How does a small antibody domain hold a surface that is partly greasy and partly polar? The site on this GRAM domain-containing protein from Paenibacillus pini combines strands and loops, with leucine, isoleucine, valine and phenylalanine lying among asparagines and arginines. A binder has to cover the nonpolar side chains without stranding their polar neighbours.

The target sequence: MQMKTTGEILLTKPANLFRGMEAVGGKLKITGDRVIFNATRLNVQRDSLEIPMSDIQEVERRNTLRIVPNGITIKLRSGKEYRFVIKDRDQVIELIHNKIGK

The starting binder, a 125-residue nanobody: QVQLQESGGGTVQPGGSLKLSCSAAPEFARRTFFMGWFRQAPGQEREFVAGIFLGSDITYYADSVKGRFTISRDNAMNAVYLQMNSVKAEDTAVYYCAAVRLRRGGDPGEYKYYWGQGTQVTVSS

Co-folded model of the target and the binder:
């Protein structure tokens, strides 16, 4: 009996996900086929996110606060965009690009 | 209205250490996503020193202070600290605590800086 399997975790980094009027703190994880964000705060509505690599069209750099080079924007094929602050963003971008063929 | 209070400034010899503190009022701290330190020397523009993103604890340092200064925060989330080690004459400045909050509005990522009144650090040889 084979359930949905979690892919090997290739990278885990501290991150903030910008969602509405909050910058939710948590961890961003990358597997062979997904980008996963898990919020570290407990609340009634968790701010967690899972993005299949196949949904990702592009990942771009963005400076946070115009002075901190640690922001990325993940653009989905659907037109949705997710903005993160993340530690060591170049490592994250390279890994995602490798998985999506860029 | 001042929502941030700095303390810990003073005079220190080159190579010495000093610790700055900044406390935020509890209601103000609720929507803050970044706290940090900026500094301004006479005749110069205010410059970034160090900061910490709340919730993820990601830190960032200006190149001029990397390896010498450390930013940290209290788990109660009402205070941040700047440990200044191996200080140099060029560290002489007024140090401002800053908090950054996302603004209500249509533009994602729009934010507003809030400043303390500043605390003087003087490195004298």

All structures and binding outcomes here were estimated by computation, and none was measured. Residues are numbered sequentially along each chain, without an antibody numbering scheme.

In the starting model, the binder's CDR2 loop lay against target P14, A15, N16 and V85. Side chains from CDR1 and CDR3 gathered around target L65, while framework residues F38 and F48 covered target I67. Each round made substitutions in the binder and compared the result with the baseline, the best design up to that point.

The first round tried G55→L, and the variant's predicted affinity was far lower than the baseline's. This CDR2 glycine had only grazed target G25, G26 and T40, and with leucine there the complex could not be modelled with confidence. Glycine takes little room and allows unusual backbone angles, and either property may have mattered.

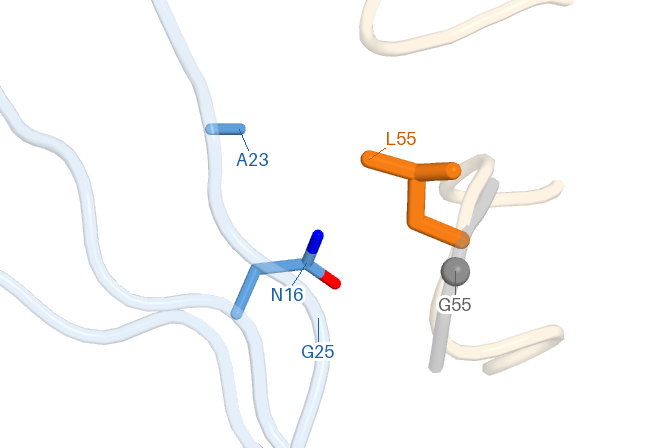
G55→L near target N16, A23 and G25, with the old side chain in gray, the new one in orange and target residues in blue. The close-ups each come from a single predicted structure, whose polar contacts are dashed; the description keeps to bonds found in a majority of the models.

After R104→Y in CDR3, predicted binding was essentially unchanged. The arginine had rested against target M21, whereas the tyrosine found no lasting partner. Binder R31 picked up M21 instead, and binder Y111 reached target F18, which may have offset the loss. The substitution was not kept.

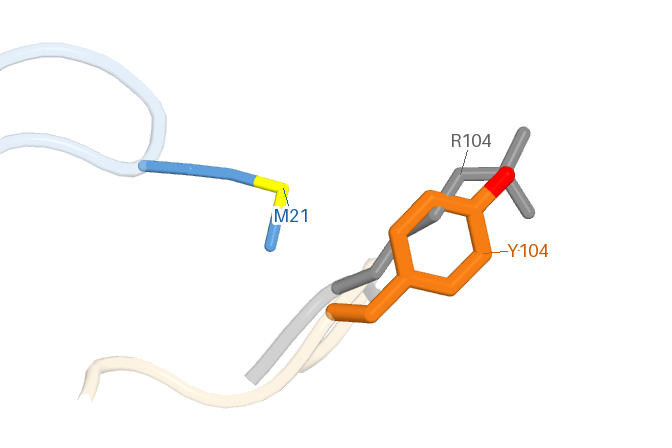
R104→Y beside target M21.

With G55→H, modelled engagement of the target waned sharply. As with leucine, the glycine's light contacts gave way to an uncertain pose. A polar ring fared no better than a greasy branch, which suggests a problem of space or backbone shape.

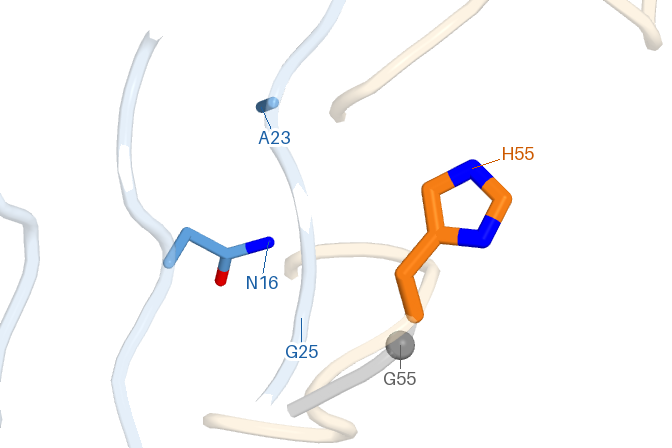
G55→H near target N16, A23 and G25.

Next came L54→N in CDR2, which helped predicted binding and became the baseline. Both residues hydrogen-bonded to target N16 through their backbone, so the leucine side chain was apparently dispensable. The benefit may have been indirect, since binder F33 now also reached target T64 and V85, and binder L102 reached target A23.

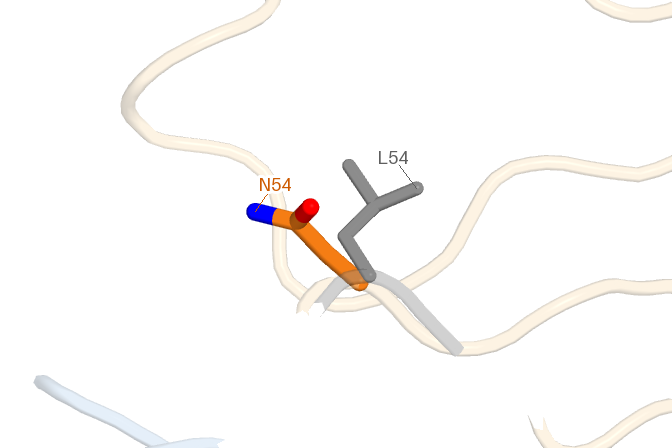
L54→N, with no target residue close enough to be drawn.

Carrying G55→S/I58→W/Y60→W, the modelled complex appeared far less stable than the baseline, and no reliable pose emerged. Binder I58 had been nestled among target P14, A15, V85, I86 and K87, and binder Y60 had lain on target V68 and P69. Tryptophans could have crowded either spot, but the loss of G55 was also suspect, so no single substitution could be blamed.

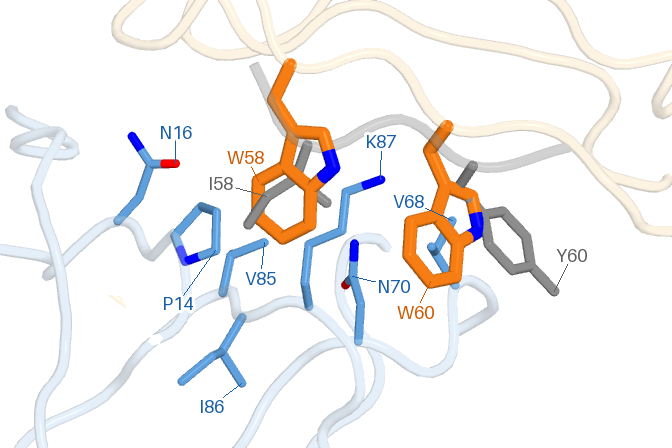
I58→W/Y60→W with target P14, V68, N70, V85, I86 and K87.

For F33→S/L102→V/P108→R, the computation gave weaker binding. In CDR1, F33 had spanned target F18, A23, T64, L65 and V85, and serine offered only a hydrogen bond to the A23 backbone. In CDR3, the shorter V102 kept target F18, M21 and E22 but lost A23, while R108 lay against target R83, pairing like charges. Lost nonpolar cover was a plausible cause, though the three changes were not separated.

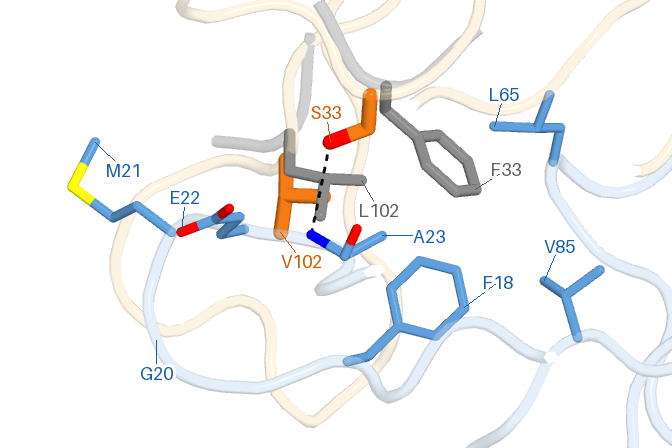
F33→S/L102→V with target F18, M21, E22, A23, L65 and V85.

The I58→L variant seemed, in the model, to have much lower affinity. Leucine still touched target P14, V85, I86 and K87 but missed A15, and the recently gained contacts of binder F33 and L102 disappeared. The two side chains are isomers that differ in where they branch, so this patch probably reads shape as well as greasiness.

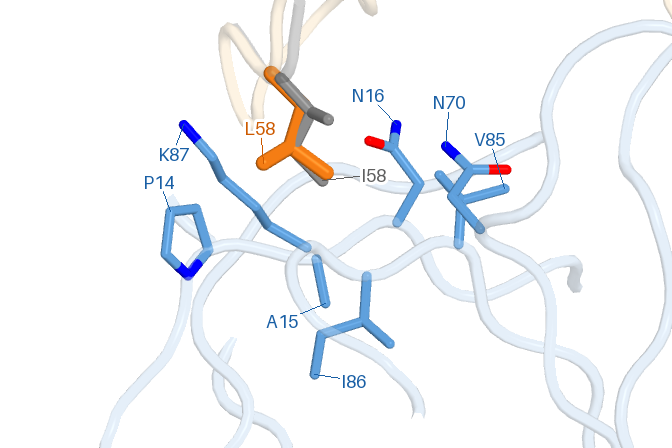
I58→L among target P14, A15, V85, I86 and K87.

Following V100→A in CDR3, predicted binding was reduced. Valine had pressed against target L65, which alanine hardly reached. Binder Y113 moved onto L65 and other contacts shifted, but that apparently did not make up for the missing methyl groups.

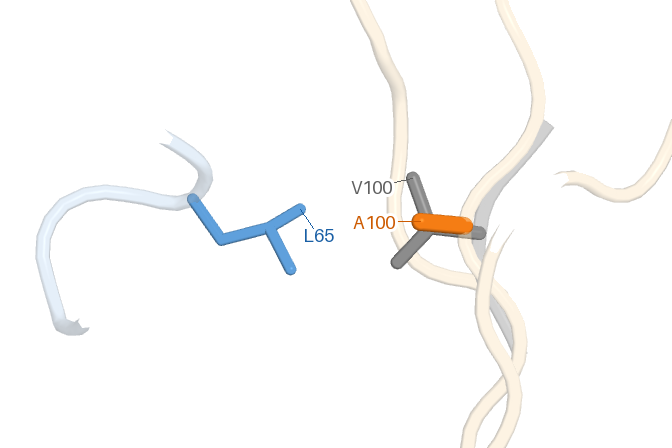
V100→A beside target L65.

With S56→G/I58→F/D107→K, computed engagement fell steeply, leaving no trustworthy pose. Binder S56 had touched target P14 and A15 and hydrogen-bonded to N16, and glycine has no hydroxyl to offer. Phenylalanine put a ring in the isoleucine's place, and lysine reversed a charge at the edge of target R83. Any of these could have contributed.

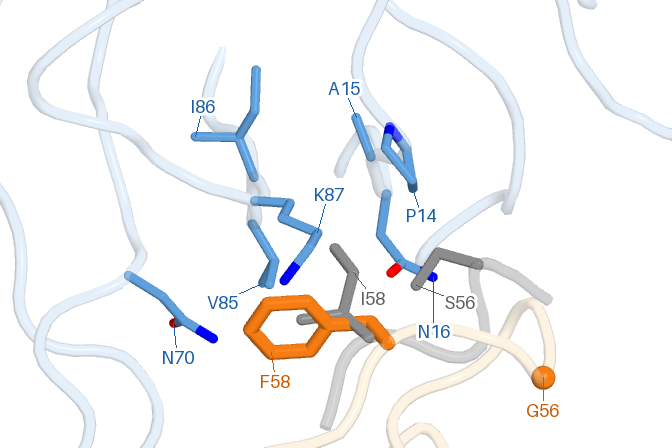
S56→G/I58→F laid onto the earlier design's pose, with target P14, A15, N16, V85 and I86.

Then came Y113→N in CDR3, which badly hurt predicted binding. The tyrosine had only brushed target L65, and the asparagine actually sat closer against it. Binder T59 and Y60 gained hydrogen bonds to target K87 and I86, while binder F33 lost target V85 and Y60 lost target P69. These contacts do not readily explain so large a drop, though the ring may have been supporting CDR3 itself.

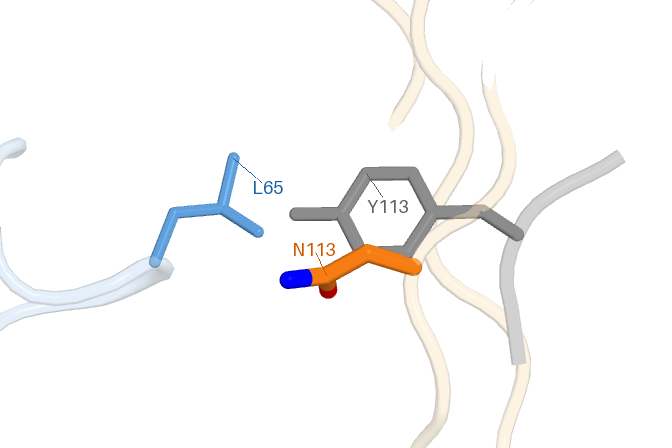
Y113→N beside target L65.

Bearing R103→N/G106→T/Y113→L, the predicted complex looked much less stable. The original CDR3 residues had lightly touched target M21, F18 and L65, respectively, and none of the replacements held a consistent contact. Binder F33 also slipped off target T64 and V85. The result fitted a need for a ring at binder position 113, without isolating it.

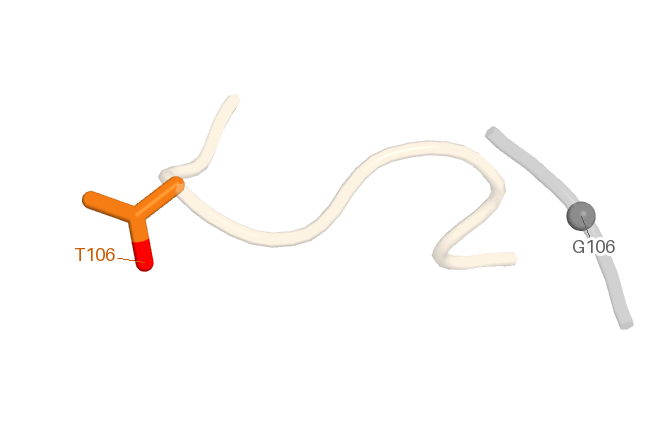
G106→T, with the old binder laid onto the new pose and no target residue close enough to be drawn.

The calculation for Y111→F in CDR3 gave far weaker binding. The tyrosine had lain against target L65 and hydrogen-bonded to its backbone. Phenylalanine, lacking the hydroxyl, lost both interactions and settled against target F18. In this baseline, the hydroxyl seemed to hold the ring in place.

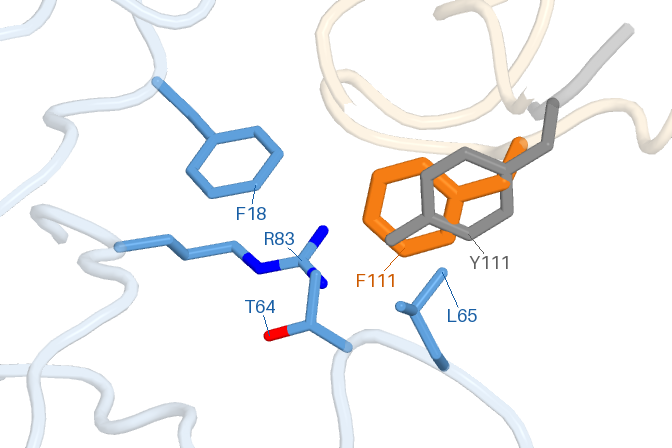
Y111→F with target F18, T64, L65 and R83.

For T32→V/G109→D/Y113→F, predicted affinity was higher, and all three were carried into the new baseline. In CDR3, G109 had just skimmed target R66, whereas aspartate formed a salt bridge with target R62. Binder F113 kept an aromatic ring and rested on target L65, while position 32 in CDR1 had no regular partner before or after. The charge pair and the ring were both plausible contributors, but neither was tested alone. The extra F33 and L102 contacts from the L54→N round vanished, so they were evidently not essential.

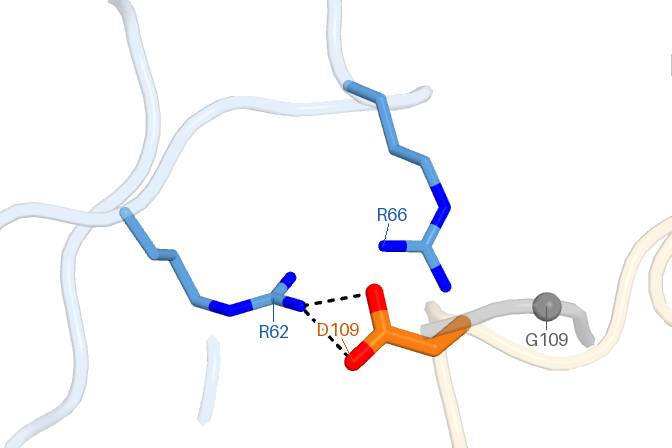
G109→D with target R62 and R66, the old binder laid onto the new pose.

After I58→R, predicted binding dropped greatly. The isoleucine had been sitting against target P14, V85, I86 and K87, and the arginine variant had no dependable pose. A long, positive side chain is probably a poor match for a mostly nonpolar patch bordered by a lysine.

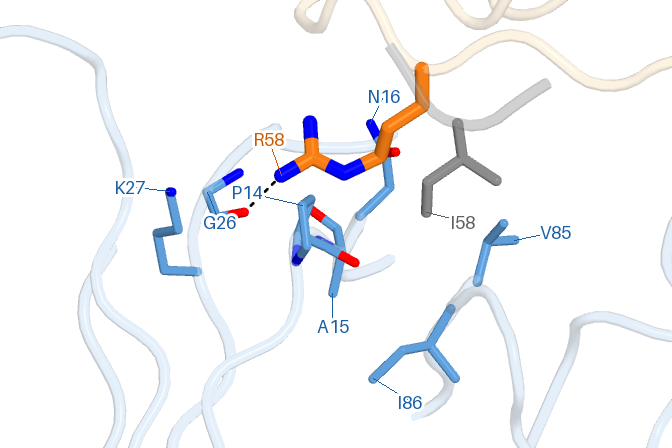
I58→R near target P14, A15, N16, V85 and I86.

With Y60→D in CDR2, modelled engagement weakened. Aspartate kept the contact with target V68 and hydrogen-bonded to target N70, but gave up P69. Binder T59 and Y111 gained hydrogen bonds too. Even together, these polar gains seemed worth less than a broad ring lying across valine and proline.

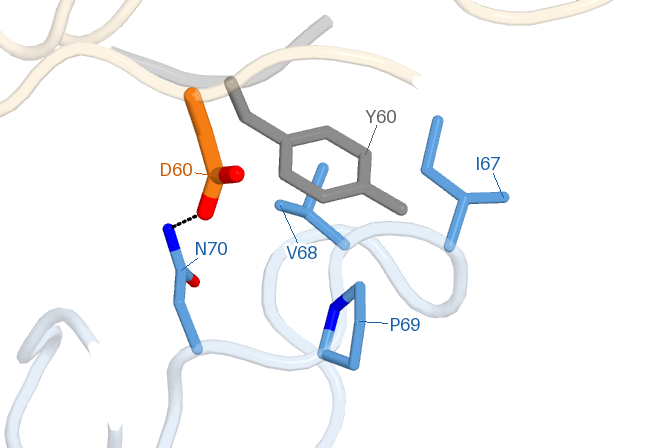
Y60→D against target I67, V68, P69 and N70.

The next round combined F53→Y/I58→V/G105→N, which hurt predicted binding severely. In CDR2, Y53 kept the phenylalanine's contact with target V85 and now hydrogen-bonded to target T64. In CDR3, N105 bonded to the backbone of target G20, which glycine had scarcely touched. The smaller V58, however, retained target P14 and V85 while losing I86 and K87. That loss fitted the other results at position 58, though its share of the damage was unknown.

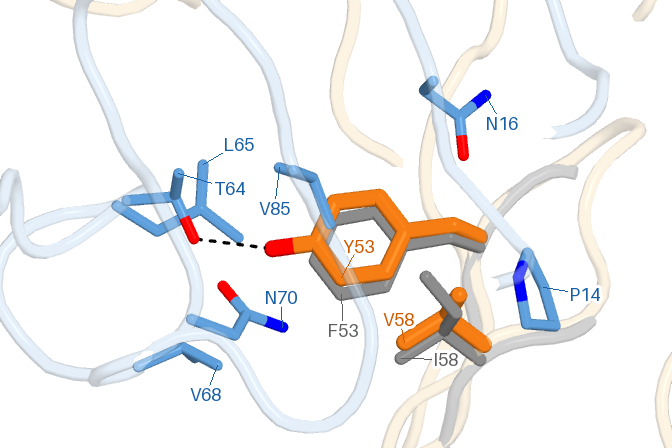
F53→Y/I58→V with target P14, T64, L65, N70 and V85.

Carrying N54→P, the computed complex appeared more stable, and this became the baseline. The backbone hydrogen bond to target N16 survived, presumably through the carbonyl, since proline has no amide hydrogen. Neighbouring binder F53 gained a contact with target N70. Leucine, asparagine and proline all made the same bond, so their differences may lie in how they shaped CDR2, with proline perhaps holding it ready to bind.

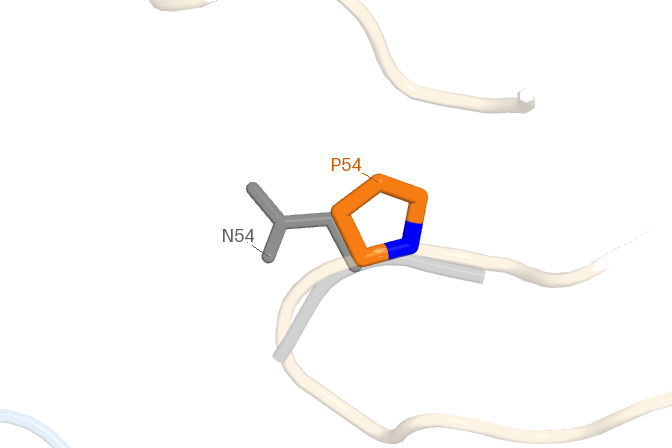
N54→P, with no target residue close enough to be drawn.

When Y111→F was tried on this baseline, the computation showed about the same binding, and the tyrosine stayed. Phenylalanine lay against target L65 and R66, although binder F48 lost target I67 and binder F113 lost L65. This time the tyrosine had been touching L65 without a hydrogen bond to its backbone. That may be why removing the hydroxyl, so costly earlier, now mattered little.

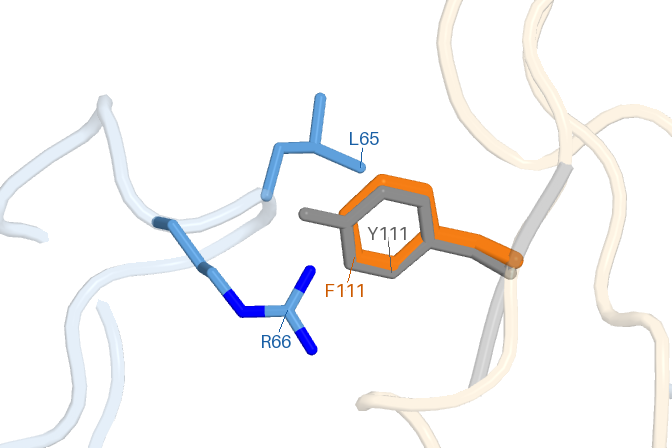
Y111→F beside target L65 and R66.

The best design overall was the one from the N54→P round, which differed from the start by T32→V/L54→P/G109→D/Y113→F. It was predicted to bind far better than the starting nanobody, with a confidently modelled interface.

Its sequence: QVQLQESGGGTVQPGGSLKLSCSAAPEFARRVFFMGWFRQAPGQEREFVAGIFPGSDITYYADSVKGRFTISRDNAMNAVYLQMNSVKAEDTAVYYCAAVRLRRGGDPDEYKFYWGQGTQVTVSS

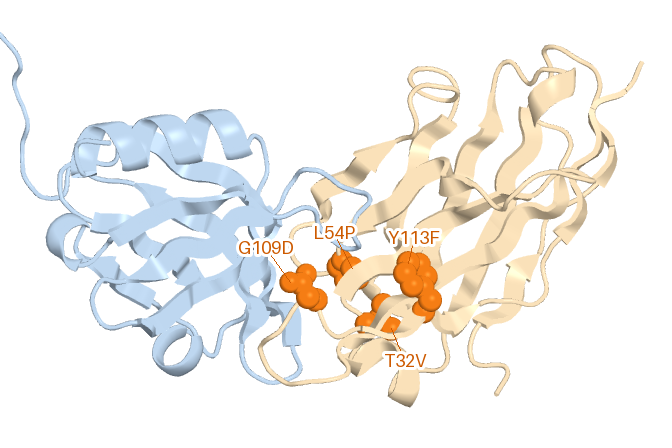
The whole final complex, with the target in pale blue, the binder in pale orange and side chains that differ from the start as orange spheres.

For this target, the predictions favored a closely fitted CDR2. That meant isoleucine at binder position 58 against target P14, V85 and I86, glycine at 55, and tyrosine at 60 across target V68 and P69. Proline did best of the residues tried at 54, bonding through its backbone to target N16, which binder S56 also engaged.

They also favored nonpolar cover for the target's loop, with binder F33, F34, V100, Y111 and F113 around L65, and the untested framework pair F38 and F48 on I67. At the edge, an aspartate at binder position 109 paired with target R62, though its benefit was seen only alongside other substitutions.

The changes to avoid, by these predictions, were adding bulk at 55, reshaping or charging 58, shrinking 100, giving up the ring at 60 or 113, and removing the hydroxyl at 111 where it bonded to the target's backbone. New hydrogen bonds did not rescue the variants that gave up nonpolar fit.